# A nanobody against a Roadblock/LC7 domain protein

The target was a Roadblock/LC7 domain-containing protein from the bacterium Epibacterium ulvae, and the binder was a nanobody of 124 residues. Nothing was measured in a laboratory: the structures were computed, and each effect was judged from a model's assessment of the interface.

Target sequence: MTPQRSRRAIEQELTAIRASAMGCGLVAFGDLKTQSVLAESRDAIWKGAQLERLFTEACQALSLLEHVAGQPDHLVALAPDEARIFVRHRHDIIMLAGADLTEMQALIPKVRDILHIGAT

Starting nanobody: QVQLVESGGGLVQAGGSLTLSCVASGRTFLIFAMGWFRQAPGKEREFVAAINLRDGITNYADSVKGRFTISRDDAKNTVYLQMNSLKPEETAVYYCAAVELYDYGGLLVFTAYWGQGTQVTVSS

Co-folded model of the target and the binder:
Amino acid sequence: MTPQRSRRAIEQELTAIRASAMGCGLVAFGDLKTQSVLAESRDAIWKGAQLERLFTEACQALSLLEHVAGQPDHLVALAPDEARIFVRHRHDIIMLAGADLTEMQALIPKVRDILHIGAT
Amino acid sequence: QVQLVESGGGLVQAGGSLTLSCVASGRTFLIFAMGWFRQAPGKEREFVAAINLRDGITNYADSVKGRFTISRDDAKNTVYLQMNSLKPEETAVYYCAAVELYDYGGLLVFTAYWGQGTQVTVSS
């Protein structure tokens, strides 16, 4: 048995989430403690290095907030041409990114379910 | 929109003390919290200390509790990190961070800012 099979199954679920909202171009699952992406589904315009850098920086900012504002189950970051939503459960986090915040916001329940069912 | 500039780094003997400063400039009125992170060579950037600028509550990494103190001077938009009893393993680049936080349509929205870092070297 290999971790590759488990990652592939997770990435299939992330792809289904991304495909359900035209305004979502990226769904990434990762670990807040190690600041690393463990599984992802992305449109072709996203580069892997860009994803890794963005995820790492987000984890660091979220760590600052955890220490002074508690641990909300989701947070939003807004940039000029994209919105990002971070949904967490313990040390697991899913990042959504894309152009349409409203469509991505509607994905939060599905994303939360994945985190609680053990997308590890 | 917000710029952070660290200062105060340098070379210090083990057991010594050093004070870091971080000055925030630009549109600073939305800053909710500021803090310090550090990154040693070959390691990930780790949390050191933070202060909530709205209520003054502070938090520290376990490894620095009792030795480091974060404080602020609101008139100067400055946050300080007093580091006492420094250990060689605390050699790192220290980064200032700031976070804006606000409610938008029922969603909690944040923006993070980072300084360029200041080197602290603790010799044995």

Residues are numbered sequentially along each chain, not by an antibody convention. The site on the target comprised a helical stretch from Gln60 to Leu64, the loop from Leu65 to His74, a strand from Leu75 to Leu78, and nearby Phe86, Leu101 and Gln105. In the starting model, the nanobody's framework lay against the helical stretch, CDR1 and CDR2 met the loop, and CDR3 paired with the strand through backbone hydrogen bonds to Val76. Each trial was compared with the parent, meaning the best design up to that point.

Trial 1. Changing Asn59 to Asp in CDR2 raised the predicted affinity. Asparagine had formed a hydrogen bond with the backbone of the target's His67, whereas aspartate stayed against that residue and bonded to its side chain. A carboxylate is a good partner for an imidazole NH, which may explain the gain, although neighbouring contacts also shifted. Asp59 was carried forward.

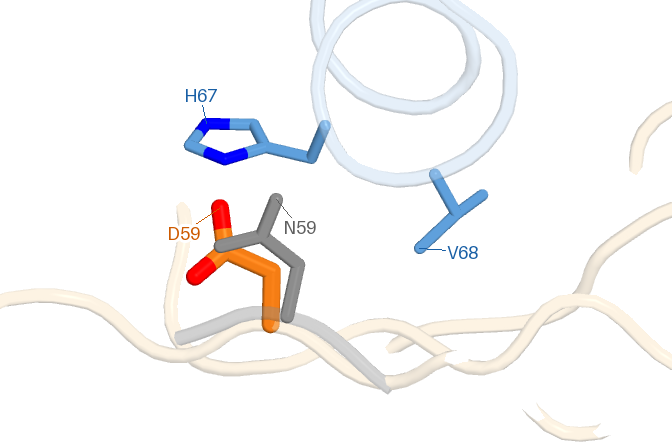
Asn59 to Asp beside the target's His67 and Val68, with the old side chain in gray, the new one in orange and target residues in blue. The close-ups each come from a single predicted structure, whose polar contacts are dashed; the text follows the consensus of the predictions, so the two can differ.

Trial 2. With Val99 to Phe in CDR3, predicted affinity fell steeply. Valine had touched both Leu64 and Leu65 of the target; phenylalanine reached only Leu64, and the framework's Phe37 and Arg45 lost contact with the target's Gln60. The ring was probably too bulky for this space and displaced its neighbours.

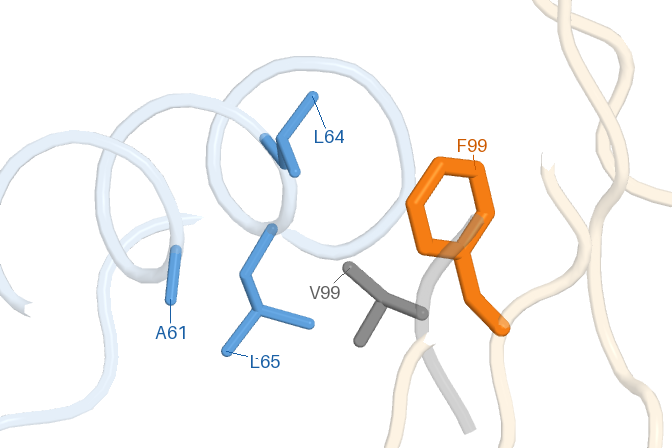
Val99 to Phe, with the target's Ala61, Leu64 and Leu65.

Trial 3. Asp59 to His in CDR2 and Phe110 to Val in CDR3 together caused a large fall in predicted affinity. Histidine bonded to the backbone of the target's His67 instead of its side chain, and also touched Val68. Phe110 had occupied a hydrophobic pocket formed by the target's Leu62, Leu65, Leu75, Val76, Ala77 and Phe86. Valine kept the backbone bond to Val76 but otherwise met only Leu75. The vacated pocket seemed the likelier cause, though the two substitutions were not separated.

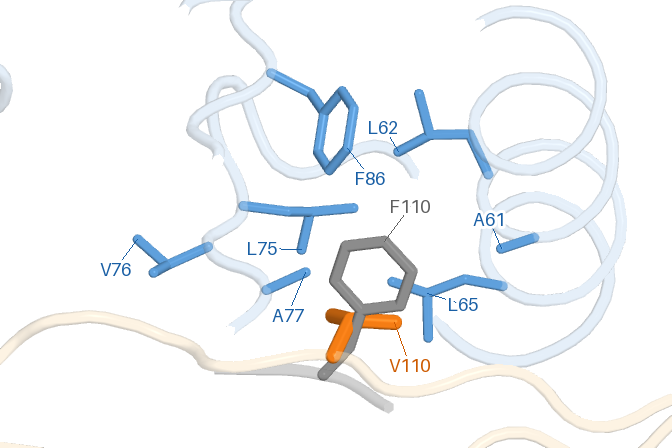
Phe110 to Val among the target's Ala61, Leu62, Leu65, Leu75, Val76, Ala77 and Phe86.

Trial 4. Asp59 to Met was combined with Leu101 to Phe in the nanobody's CDR3, and predicted affinity dropped sharply. Methionine remained against the target's His67 without the hydrogen bond. Phenylalanine retained leucine's contact with the target's Leu65 and added Leu75. Either the lost polar interaction or crowding by the ring could have been responsible; the extra hydrophobic contact did not rescue the pair.

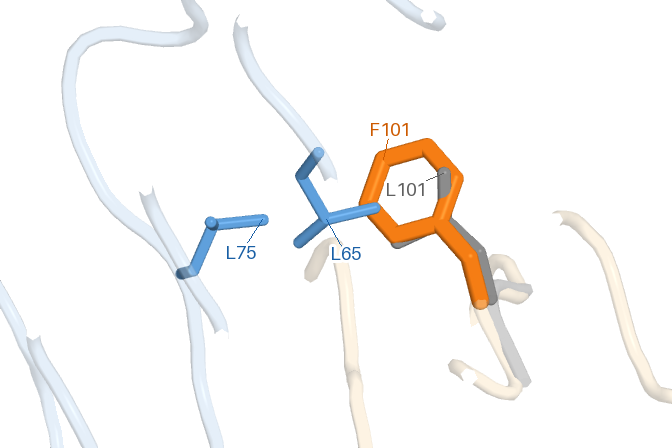
The nanobody's Leu101 to Phe, next to the target's Leu65 and Leu75.

Trial 5. Asn52 to Ser in CDR2, together with Leu108 to Gly in CDR3, left predicted affinity about level. Serine still touched the target's Val68 but lacked asparagine's hydrogen bond to its backbone. Glycine gave up leucine's contacts with the target's Pro72 and Leu75 while preserving the backbone bond to Val76. Neither original side chain appeared essential, and the parent was retained.

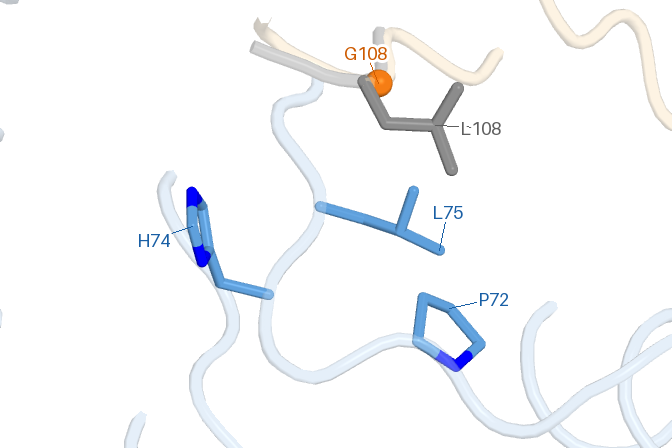
Leu108 to Gly, with the target's Pro72, His74 and Leu75.

Trial 6. Predicted affinity fell heavily when Phe110 to Asn was tried alone. Of the target's pocket residues, asparagine touched only Leu65 and Leu75, and the backbone bond from this position to Val76 disappeared. The adjacent Leu108 of the nanobody also lost its side-chain contacts. A small polar amide presumably suited the nonpolar pocket poorly and unsettled the strand pairing.

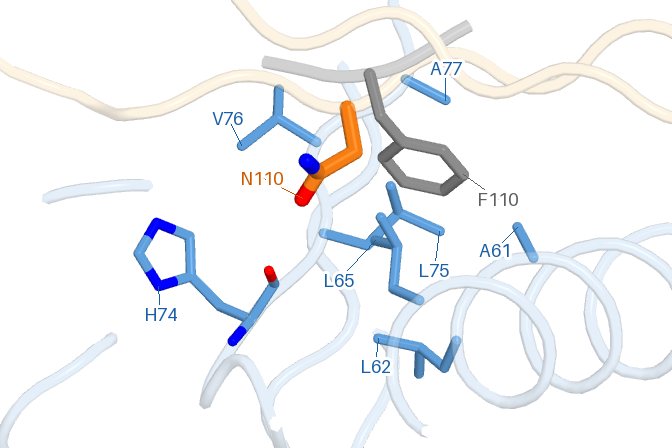
Phe110 to Asn, with the target's Ala61, Leu62, Leu65, His74, Leu75, Val76 and Ala77.

Trial 7. Val99 to Ala and Leu107 to Ser, both in CDR3, lowered the predicted affinity. Alanine kept the target's Leu65 within reach but lost Leu64. Leu107 had rested against the target's Val76, Leu101 and Gln105, and serine exchanged those contacts for hydrogen bonds to His74 and Gln105. Both substitutions removed nonpolar surface, which may have outweighed the new bonds, but the loss could not be assigned to either one.

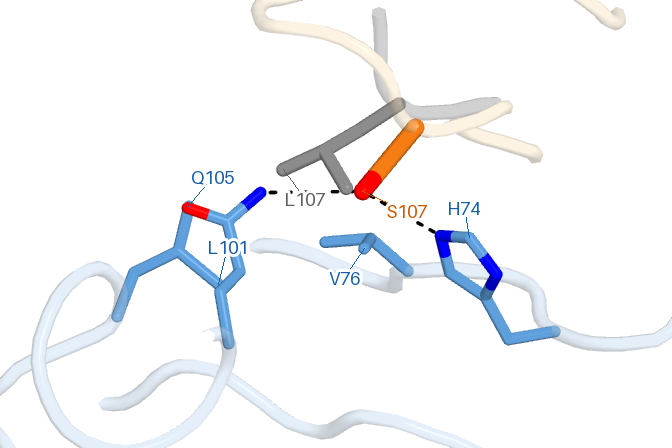
Leu107 to Ser, with the target's His74, Val76, Leu101 and Gln105.

Trial 8. Leu108 to Thr made no appreciable difference to predicted affinity. Threonine lost the target's Pro72 but kept both the contact with Leu75 and the backbone bond to Val76. As with glycine in trial 5, this suggested that the position contributed mainly through its backbone. The parent stayed the same.

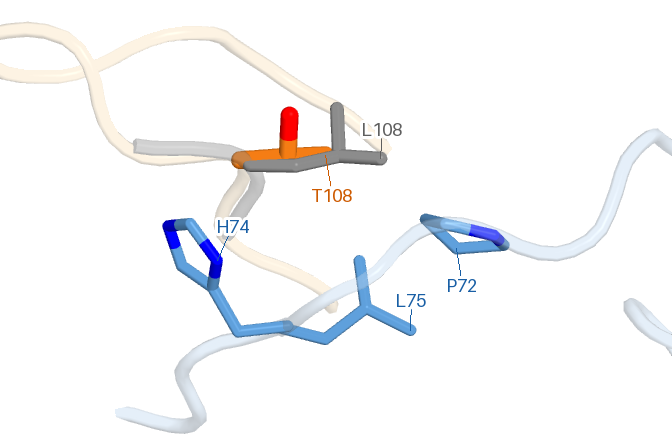
Leu108 to Thr near the target's Pro72, His74 and Leu75.

Trial 9. After Asn52 to Gly and Ile57 to Lys, both in CDR2, predicted affinity held steady. Glycine lost the hydrogen bond to the backbone of the target's Val68 and hardly reached that residue, while lysine lay against Val68, which isoleucine had only grazed. One change may have offset the other, but the bond from Asn52 again looked dispensable. Neither substitution was kept.

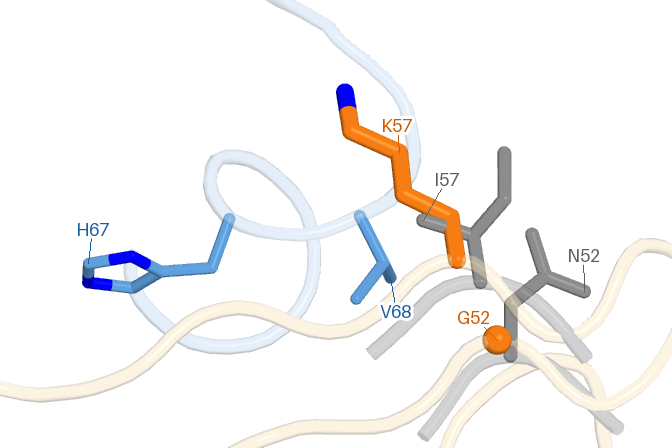
Asn52 to Gly and Ile57 to Lys, with the target's His67 and Val68.

Trial 10. Leu107 to Asn was paired with Leu108 to Thr, and predicted affinity rose. Asparagine gave up contact with the target's Leu101 but formed hydrogen bonds to His74 and Gln105 and, unlike serine in trial 7, remained against Val76. Threonine behaved as in trial 8. Since it had been neutral alone, the gain probably came from Asn107, whose amide could engage the polar neighbours without abandoning the strand. Both substitutions entered the parent.

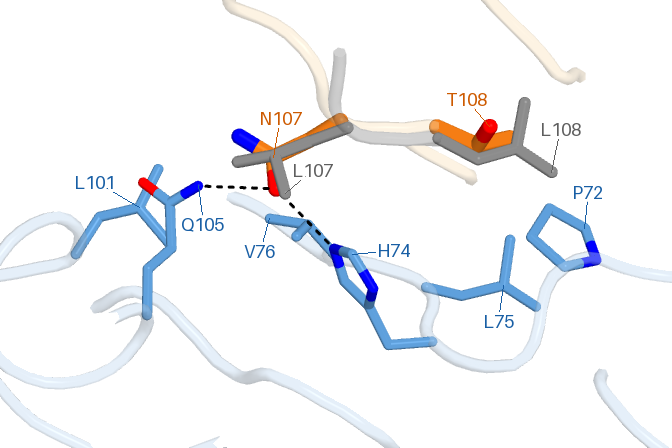
Leu107 to Asn and Leu108 to Thr, with the target's Pro72, His74, Leu75, Val76, Leu101 and Gln105.

Trial 11. Gly105 to Lys in CDR3 left predicted affinity essentially unchanged. Both residues merely brushed the target's Gln105, so the long charged side chain probably faced solvent. The nanobody's Tyr104 gained a contact with the target's Leu101 to no evident benefit, and glycine was retained.

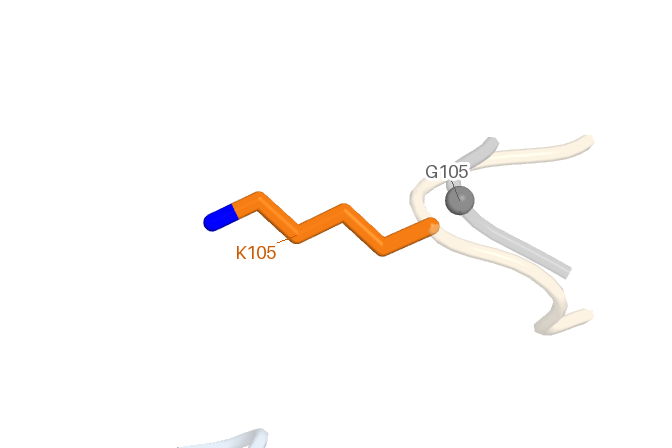
Gly105 to Lys, with no target residue close enough to be drawn.

Trial 12. Phe110 to Leu reduced the predicted affinity. Leucine preserved the backbone bond to the target's Val76 and the contact with Leu75, but its side chain no longer met Leu62, Val76, Ala77 or Phe86. The fall was milder than with asparagine, consistent with a nonpolar residue being better tolerated, yet filling the pocket seemed to require the reach of the aromatic ring.

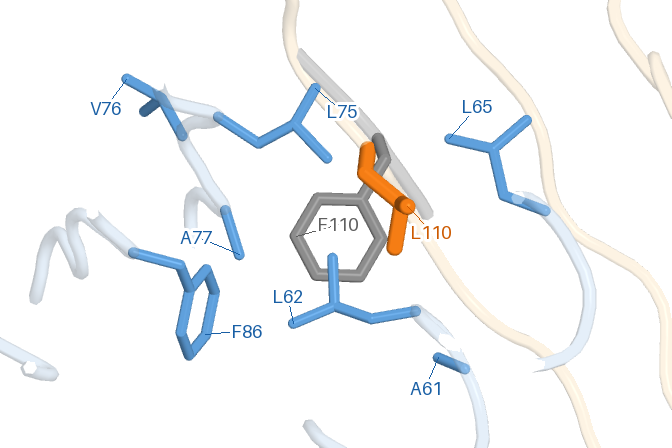
Phe110 to Leu among the target's Ala61, Leu62, Leu65, Leu75, Val76, Ala77 and Phe86.

Trial 13. Asn107 to Tyr brought a large fall in predicted affinity. Tyrosine lay against the target's His74, Val76 and Gln105 and still bonded to Gln105, but the hydrogen bond to His74 was gone. Leucine had lacked that bond too, so the severity of the fall may also have reflected a ring too large for the space.

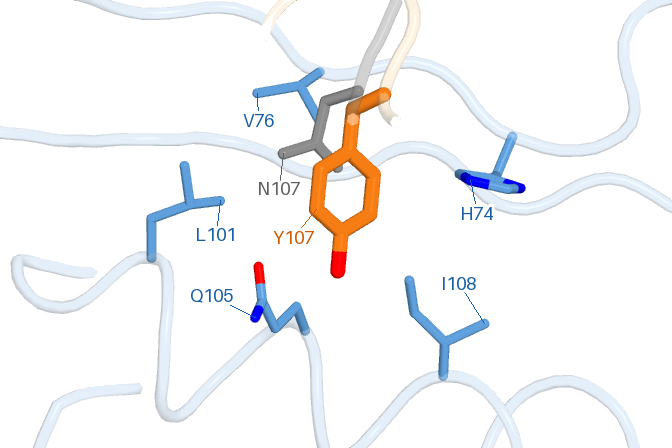
Asn107 to Tyr, with the target's His74, Val76, Leu101, Gln105 and Ile108.

Trial 14. With Asn52 to Tyr, predicted affinity increased. Asparagine had engaged only the target's Val68; tyrosine instead lay against Leu64 and His67 and formed a hydrogen bond with the backbone of Glu66. Nearby contacts rearranged, with the nanobody's Phe32 moving from Ala69 to Val68 and its Arg45 bonding to Gln35. Small residues at position 52 had been tolerated in earlier pairs, so the gain plausibly came from reaching surface they left uncovered. Tyr52 was carried forward.

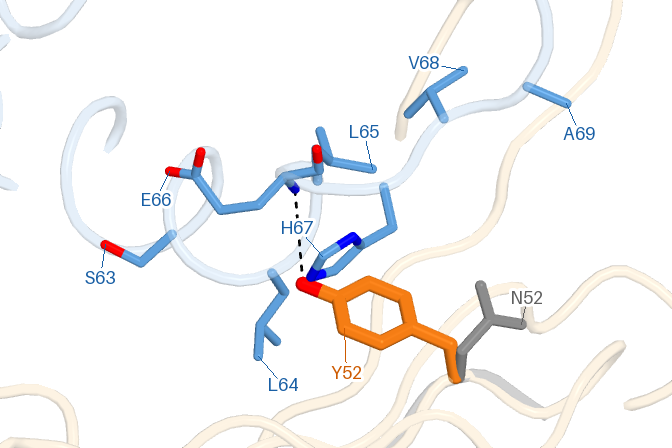
Asn52 to Tyr beside the target's residues from Ser63 to Ala69.

Trial 15. Predicted affinity fell with Asn107 to Asp. Aspartate kept the hydrogen bonds to the target's His74 and Gln105 and the contact with Val76, so its own contacts did not explain the result. A charge may have been costly to bury here, and some contacts elsewhere were lost, including the bond between the nanobody's Arg45 and the target's Gln35. Asn107 was retained.

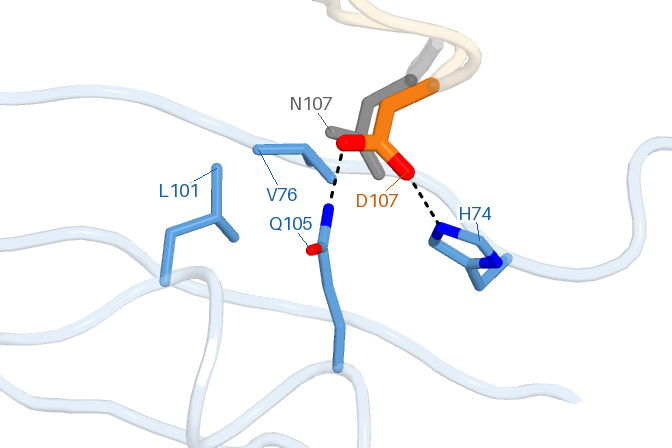
Asn107 to Asp, with the target's His74, Val76, Leu101 and Gln105.

The best design overall came from trial 14 and differed from the start by Tyr52, Asp59, Asn107 and Thr108. Its predicted affinity was far higher than that of the starting nanobody, and its interface was modelled with confidence. Asp59 made no direct contact in the final model, so its bond to the target's His67 may not have been a lasting feature.

Final nanobody: QVQLVESGGGLVQAGGSLTLSCVASGRTFLIFAMGWFRQAPGKEREFVAAIYLRDGITDYADSVKGRFTISRDDAKNTVYLQMNSLKPEETAVYYCAAVELYDYGGNTVFTAYWGQGTQVTVSS

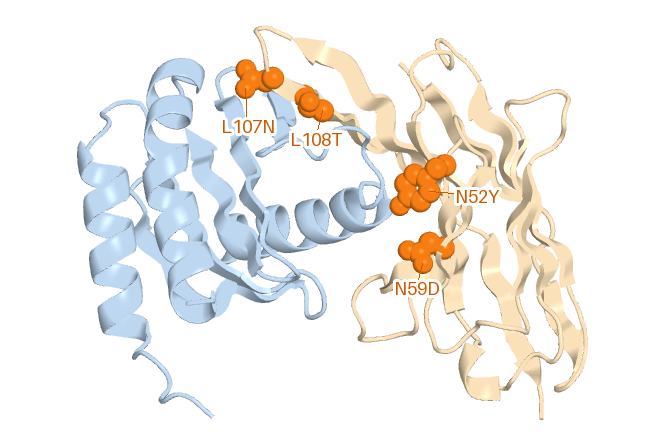
The final complex, with the target in pale blue, the nanobody in pale orange and the side chains that differ from the start as orange spheres.

For this target, the predictions favored a CDR3 paired with the strand at Val76 and anchored by Phe110 in the hydrophobic pocket. They favored a compact nonpolar residue such as valine at nanobody position 99, against the target's Leu64 and Leu65, and a neutral amide at position 107, between the target's His74 and Gln105. In CDR2 they favored tyrosine at position 52, spanning the end of the helix and the loop, and, less certainly, aspartate at 59. Nanobody positions 105 and 108 tolerated the substitutions tried. The changes to avoid were a smaller or polar residue at 110, an aromatic ring at 99 or 107, and a negative charge at 107.